Substitutions in a minibinder against a Selenomonas artemidis glyoxalase family protein

The binder covers a patch of the target made up of an exposed helix face, the strands and loops beside it, and the end of another helix. Charged and polar side chains mingle here with a few nonpolar ones. The target is a glyoxalase family protein from Selenomonas artemidis, and the sequence shown may be a single domain of it.

Target: MIQIRHAGIYVRDLLQMQTFYRQVFHMHVICDREELKNELRGVLTGTPDARILITKLITPQGKVSGYGDMVELLEVRSLTENKSSDDADHPTIPCNSITAAGTIHLCFAVDDLTETLSVLETYGGRILIPATVLDNGRSCAFAADPEGNILEIIE

Starting binder: VPLSDAEQLEALRHATPDEAEALRKARFYELFPGDPNYEPTEEEEEEVYDALDALAFAAYLAERRRQ

A model of the two together, with the target as the first chain:
């Protein structure tokens, strides 16, 4: 059996991103700031001093079904120094091109696209393509989370 | 003396897993004072996370005003 368990998102600000996904998509914390302690840590970061903190979030539907529907937020920090205001966690956050090769986006199916987009903007997201009714009758929008990851949101 | 919102935010931003758990427990007792051996319900844990979300949101608004 094969299934998608989660999307992994590397983040600069774990607390803000946790709040965004919790408030916008009603996700619940199922693993709070666990440290990755296995040999993959050094390989993934390219430095032996890096620490990876992981918060796992699940949708209410994923919690009921037991078949995943999760987001992992991963924050990488150096153990030997706290990166200062010059780090990539500053307010200049690039928004990836929706159509660039190699780009991945998540799609969230929601009950109320208009309300979801309003909450998204409140919590630091940006609407990239406003809600549009498609030929199949569904409404679709594209947005970015606070750190510029592309989101597709459908009703 | 409880931590200010700014002190809590700074602690949360850099918390180890154990420190984050301690901060959540401290927030729980602020919201639901009572028996220290009481285990929170799922709904009560969500209220703690909502309170932490409020701190993160306040920090976001403060940062937005600087821009």

All structures and outcomes here are computed, and however believable the effects on binding look, none has been measured.

The binder has 67 residues in three helices. Its first two helices and their connecting loop lie near the target's L15, D32 and R33, while the third runs past T19, R22 and Q23 toward Y123. Each trial alters the current lead, initially the starting design, and is compared with it. Substitutions always refer to the binder.

The first trial makes T16D, in the loop after the first helix, and the modelled interface improves. Threonine only grazes the target's R51. Aspartate lightly touches both R51 and R77, and the backbone of the binder's A15 gains a hydrogen bond to R77. A negative charge plausibly suits this pair of arginines and helps settle the loop. The current lead now carries D16.

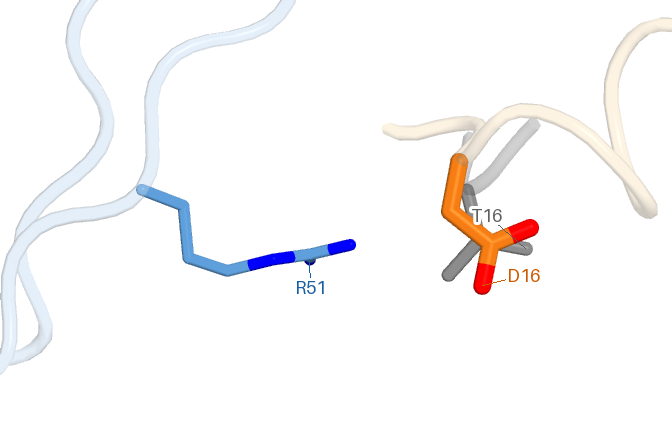
T16D beside the target's R51, with the old side chain in gray, the new one in orange and target residues in blue. Dashes in these pictures mark polar contacts in a single prediction; the description keeps to bonds found in a majority of the models.

With D53E, in the third helix, computed binding goes down sharply. Aspartate lies against the target's T19, R22 and Q23, hydrogen bonding to T19 and Q23 and forming a salt bridge with R22. Glutamate keeps the salt bridge but trades those hydrogen bonds for one to Q18. Since the charge is unchanged, the extra methylene probably carries the carboxylate past its best position. The current lead keeps D53.

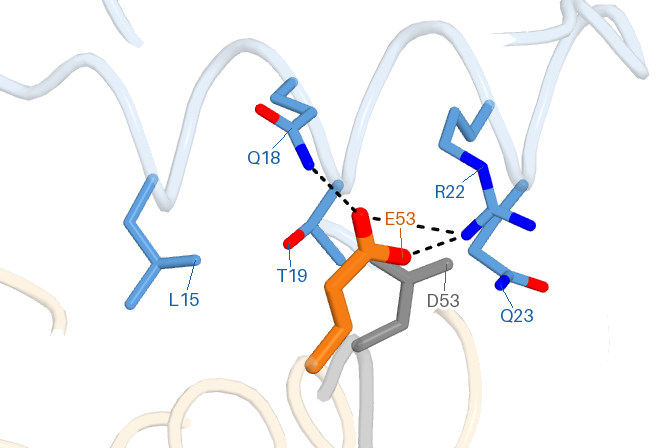
D53E among the target's Q18, T19, R22 and Q23.

E46G, earlier in the same helix, scores below the current lead. Glutamate forms a salt bridge with the target's R22 and rests against H28, to which it also hydrogen bonds. Glycine retains only a faint contact with R22. The missing interactions are a likely cause, and glycine may also loosen the helix.

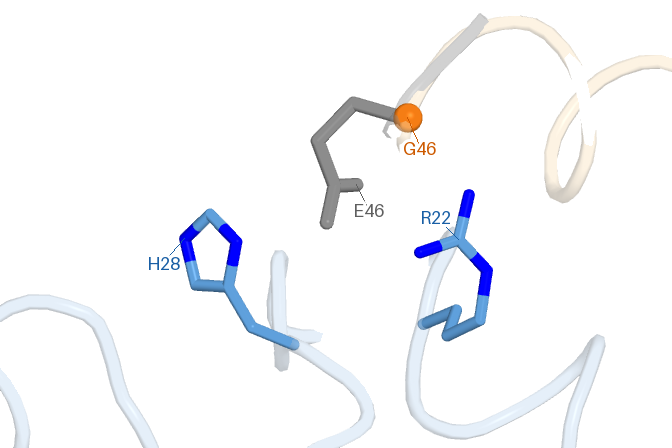
E46G with the target's R22 and H28.

The next trial pairs Y49E with D53L, and the variant is far less likely to bind, by the model. In the current lead, the tyrosine lies across the target's R22, V29 and D32 and hydrogen bonds to D32. The variant gives up both this ring and the polar network of the binder's D53. It cannot be placed reliably on the target, so its contacts are unknown, and this trial cannot apportion the loss.

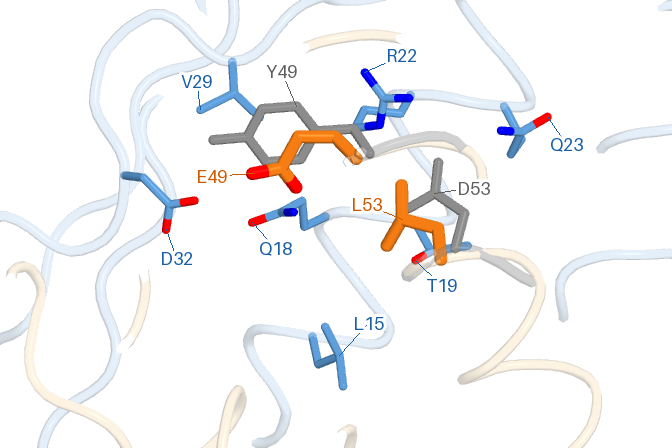
Y49E and D53L laid onto the earlier design's pose, near the target's T19, R22, Q23, V29 and D32.

E46Q gives a predicted loss. Glutamine still sits against the target's H28 but no longer hydrogen bonds to it, and the salt bridge with R22 becomes a hydrogen bond. The binder's D53 also loses its packing against Q23. Glutamine is nearly the same shape as glutamate, so this result and the glycine one suggest that the carboxylate itself matters.

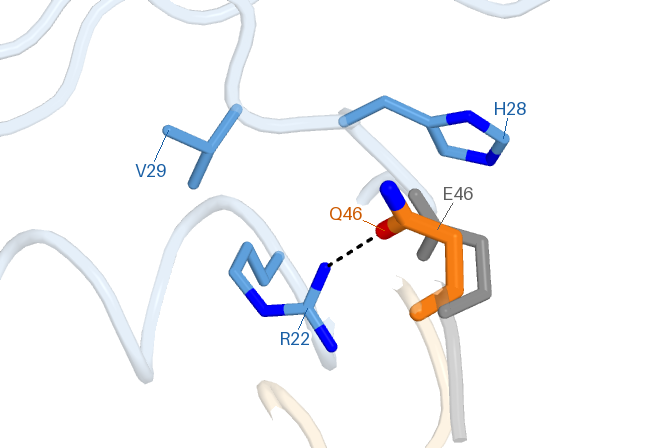
E46Q near the target's R22, H28 and V29.

When E42S and Y49Q are made together in the third helix, the modelled interface deteriorates severely. Serine removes the charge that pairs with the target's K63, and glutamine removes the ring that covers R22, V29 and D32. No dependable binding arrangement emerges. Either change could contribute, although this is another large loss in a variant without the tyrosine.

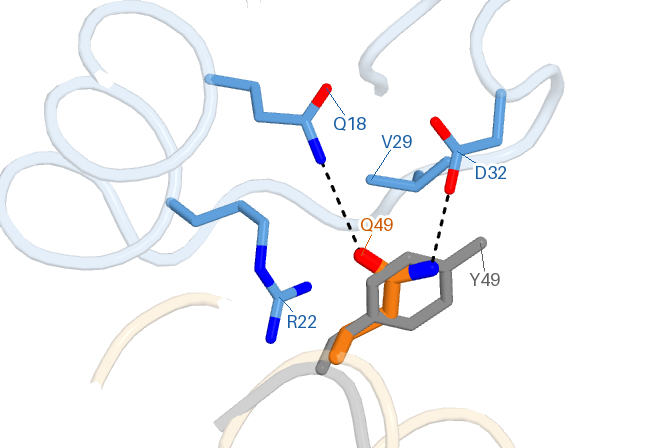
Y49Q near the target's R22, V29 and D32.

The combination of R13H, in the first helix, and A56H, in the third, scores below the current lead. The arginine forms a salt bridge with the target's D13, and its backbone hydrogen bonds to R77. Histidine there has neither interaction and leans on the target's L15. At position 56, alanine already touches that leucine, and histidine extends the contact to the target's Q16. The added contact apparently does not offset what is lost, but the two effects cannot be separated.

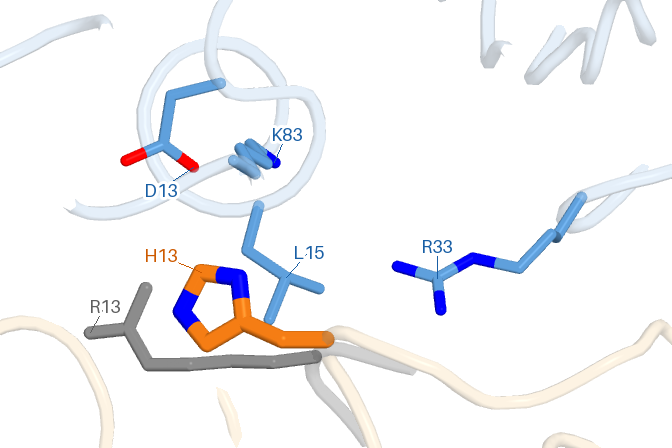
R13H with the target's D13, L15 and R33.

A15Y in the loop, together with R24M in the second helix, brings a large predicted loss. The alanine's backbone hydrogen bonds to the target's R33 and R77. Tyrosine replaces those bonds with packing against R33, L53 and R77. Methionine hardly reaches the target's D32, with which the arginine forms a salt bridge.

Hydrogen bonds also disappear elsewhere: from the backbones of the binder's L12 and R13 to the target's R33 and R77, and from the binder's D50 to Q23. The bulky ring may push the loop out of place, though the missing salt bridge could matter as well.

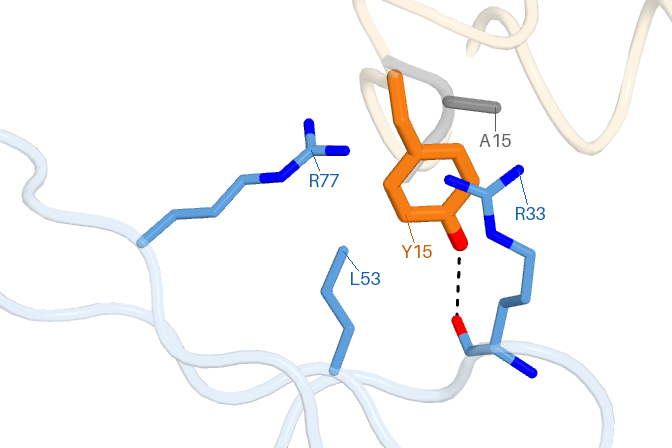
A15Y with the target's R33, L53 and R77.

Computed binding goes down with R13K and E46W. Lysine keeps the backbone hydrogen bond to the target's R77 but, despite its positive charge, loses the salt bridge with D13. Tryptophan spreads over the target's R22, H26, M27 and H28 without the glutamate's salt bridge or hydrogen bond. Each substitution gives up a charge pair, so either could account for the result.

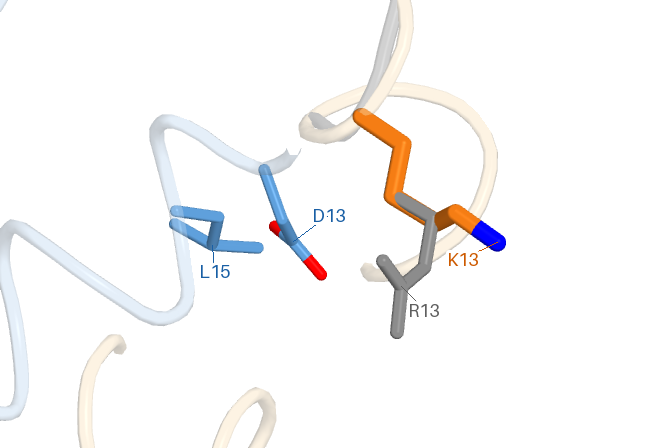
R13K with the target's D13 and L15.

D53N scores far below the current lead. Asparagine is close to aspartate in size and can still hydrogen bond, but it cannot form a salt bridge with the target's R22, and the model finds no convincing placement for the binder. Taken with D53E, this suggests that the site needs both the negative charge and the short reach of aspartate.

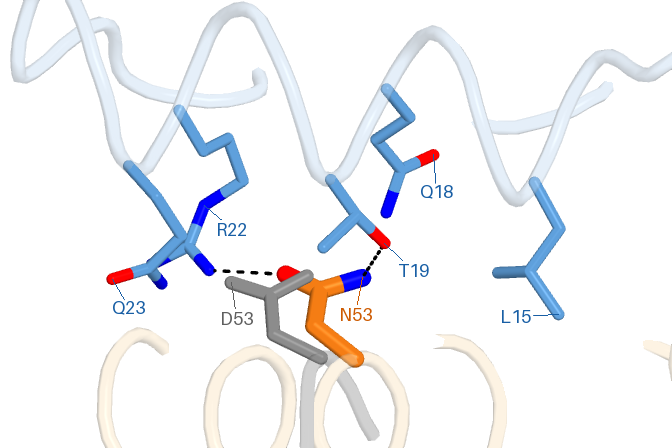
D53N near the target's T19, R22 and Q23.

E46W combined with F57A makes the design less likely to bind, by the model. Tryptophan again exchanges the glutamate's polar interactions for broad contact with the target's R22, H26, M27 and H28. Farther along the third helix, phenylalanine rests against the target's T122 and Y123, whereas alanine reaches only Y123. The tryptophan's loss of charge fits the other results at position 46, but reduced packing at 57 may share the responsibility.

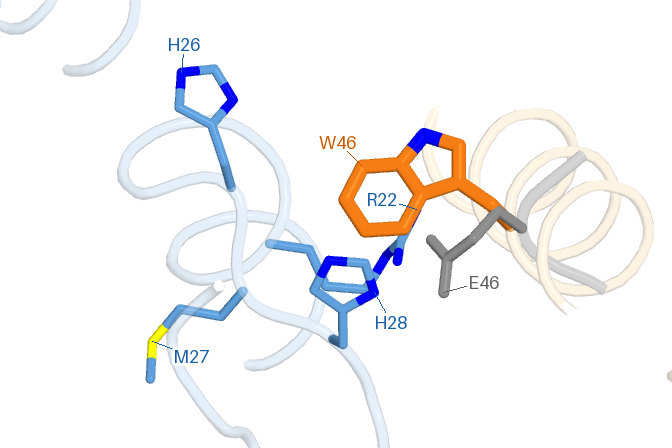
E46W with the target's R22, H26, M27 and H28.

For P17D with D53L, the predicted loss is large. Proline, at the start of the second helix, sits against the target's R33 and L53, and aspartate is a poor chemical match for that leucine. At the binder's position 53, leucine offers neither charge nor side-chain hydrogen bonds. The variant's position on the target is too uncertain to read contacts from. Since even conservative replacements of D53 are costly, the result says little about the proline.

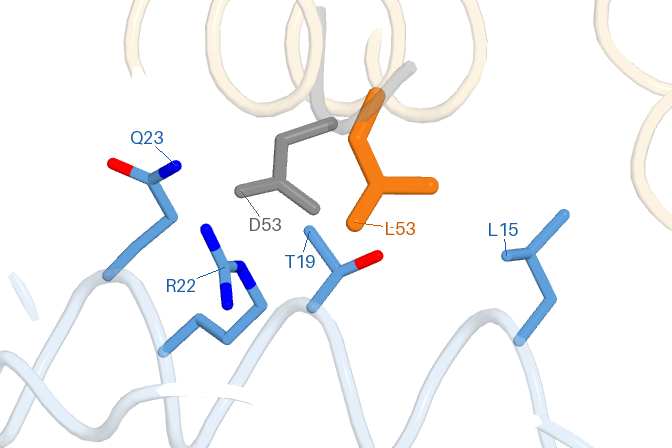
D53L near the target's L15, T19, R22 and Q23.

D50R reverses a charge in the third helix, and the modelled interface deteriorates. Aspartate forms a salt bridge with the target's R22 and a hydrogen bond with Q23, while arginine merely brushes R22. The binder's E46 and D53 also lose their packing against H28 and Q23, respectively. A positive charge next to R22 probably disturbs the acidic cluster around it.

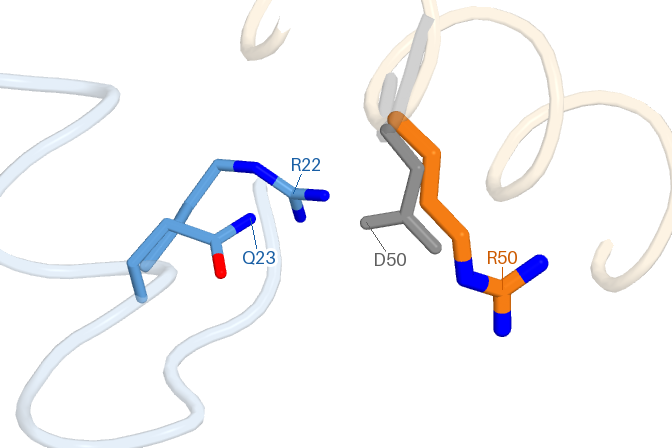
D50R beside the target's R22 and Q23.

Y49E on its own sends computed binding steeply down, and no reliable complex is predicted. This substitution is therefore enough for a large loss without the D53L that accompanied it earlier. Glutamate might seem a good partner for the target's R22, but it lacks the ring that covers R22 and V29, and it would bring negative charge close to D32. Loss of the ring would also fit the glutamine variant.

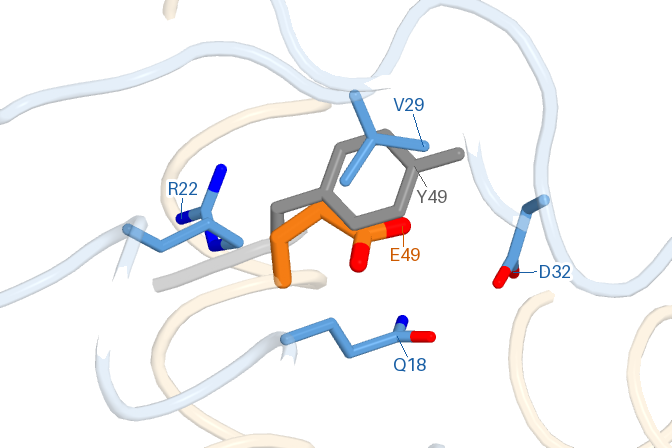
Y49E near the target's R22, V29 and D32.

A51S and F57L, both in the third helix, together score above the current lead. Neither alanine nor serine at 51 makes a lasting contact with the target, and leucine touches the same target residues as phenylalanine, T122 and Y123. Leucine may fit that surface more comfortably, but the contacts do not explain the gain or show which change produces it. Both substitutions join D16 in the current lead.

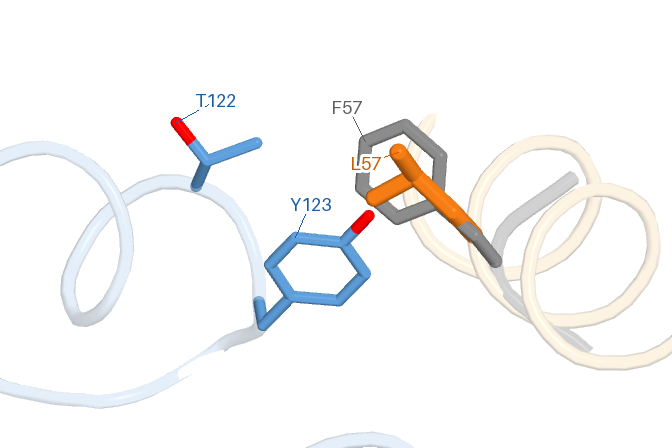
F57L against the target's T122 and Y123.

L9I, in the first helix, yields a predicted gain. Leucine and isoleucine both rest against the target's L15, and the only contact change elsewhere is that the binder's A56 stops touching T19. Isoleucine's different branching may suit this nonpolar spot, though the contacts leave the reason open. I9 is carried forward.

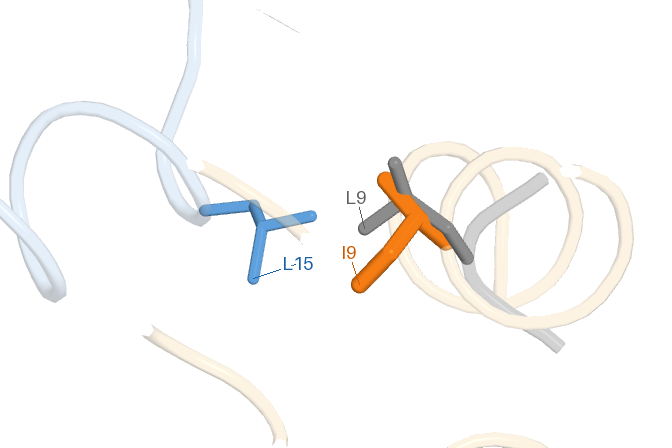
L9I against the target's L15.

E45Q leaves computed binding essentially unchanged. Neither side chain at this third-helix position holds a steady contact with the target, which probably explains why removing the charge matters so little here compared with neighbouring position 46. The current lead retains E45.

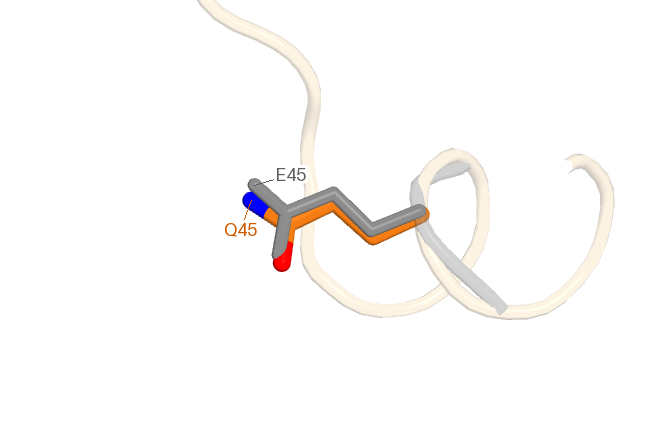
E45Q, with no target residue close enough to be drawn.

The best design overall carries L9I, T16D, A51S and F57L. It scores far above the starting design, and its interface is predicted with confidence. In this model, the binder's D16 forms salt bridges with the target's R51 and R77, which it touched only lightly when introduced.

Final binder: VPLSDAEQIEALRHADPDEAEALRKARFYELFPGDPNYEPTEEEEEEVYDSLDALALAAYLAERRRQ

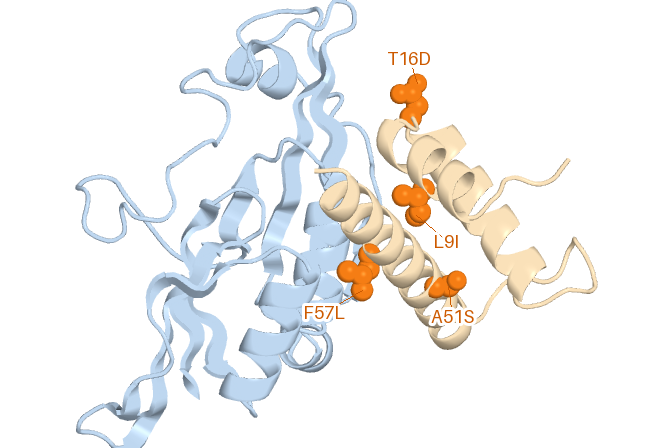
The final complex, with the target in pale blue, the binder in pale orange and side chains that differ from the start as orange spheres.

The predictions favor a binder that surrounds the target's R22 with well-placed acids and an aromatic ring. The binder's D53 and Y49 appear most sensitive: position 53 calls for a short carboxylate that also reaches T19 and Q23, and position 49 for a tyrosine spanning R22, V29 and D32. The binder's E46 and D50 complete the cluster and link it to H28 and Q23.

Around the first loop, the models favor aspartate at 16, facing the target's R51 and R77. Keeping the binder's small A15 and its charge-paired R13, R24 and E42 also looks prudent, although these were changed only in combination. The nonpolar contacts are well served by isoleucine at 9, against the target's L15, and by leucine at 57, against T122 and Y123, the latter tested only alongside S51.

The changes to avoid, on these predictions, are lengthening or neutralizing D53, replacing the Y49 ring with a polar chain, removing the charge at 46 and reversing it at 50. None of the variants that trade salt bridges or hydrogen bonds for bulkier packing comes out ahead.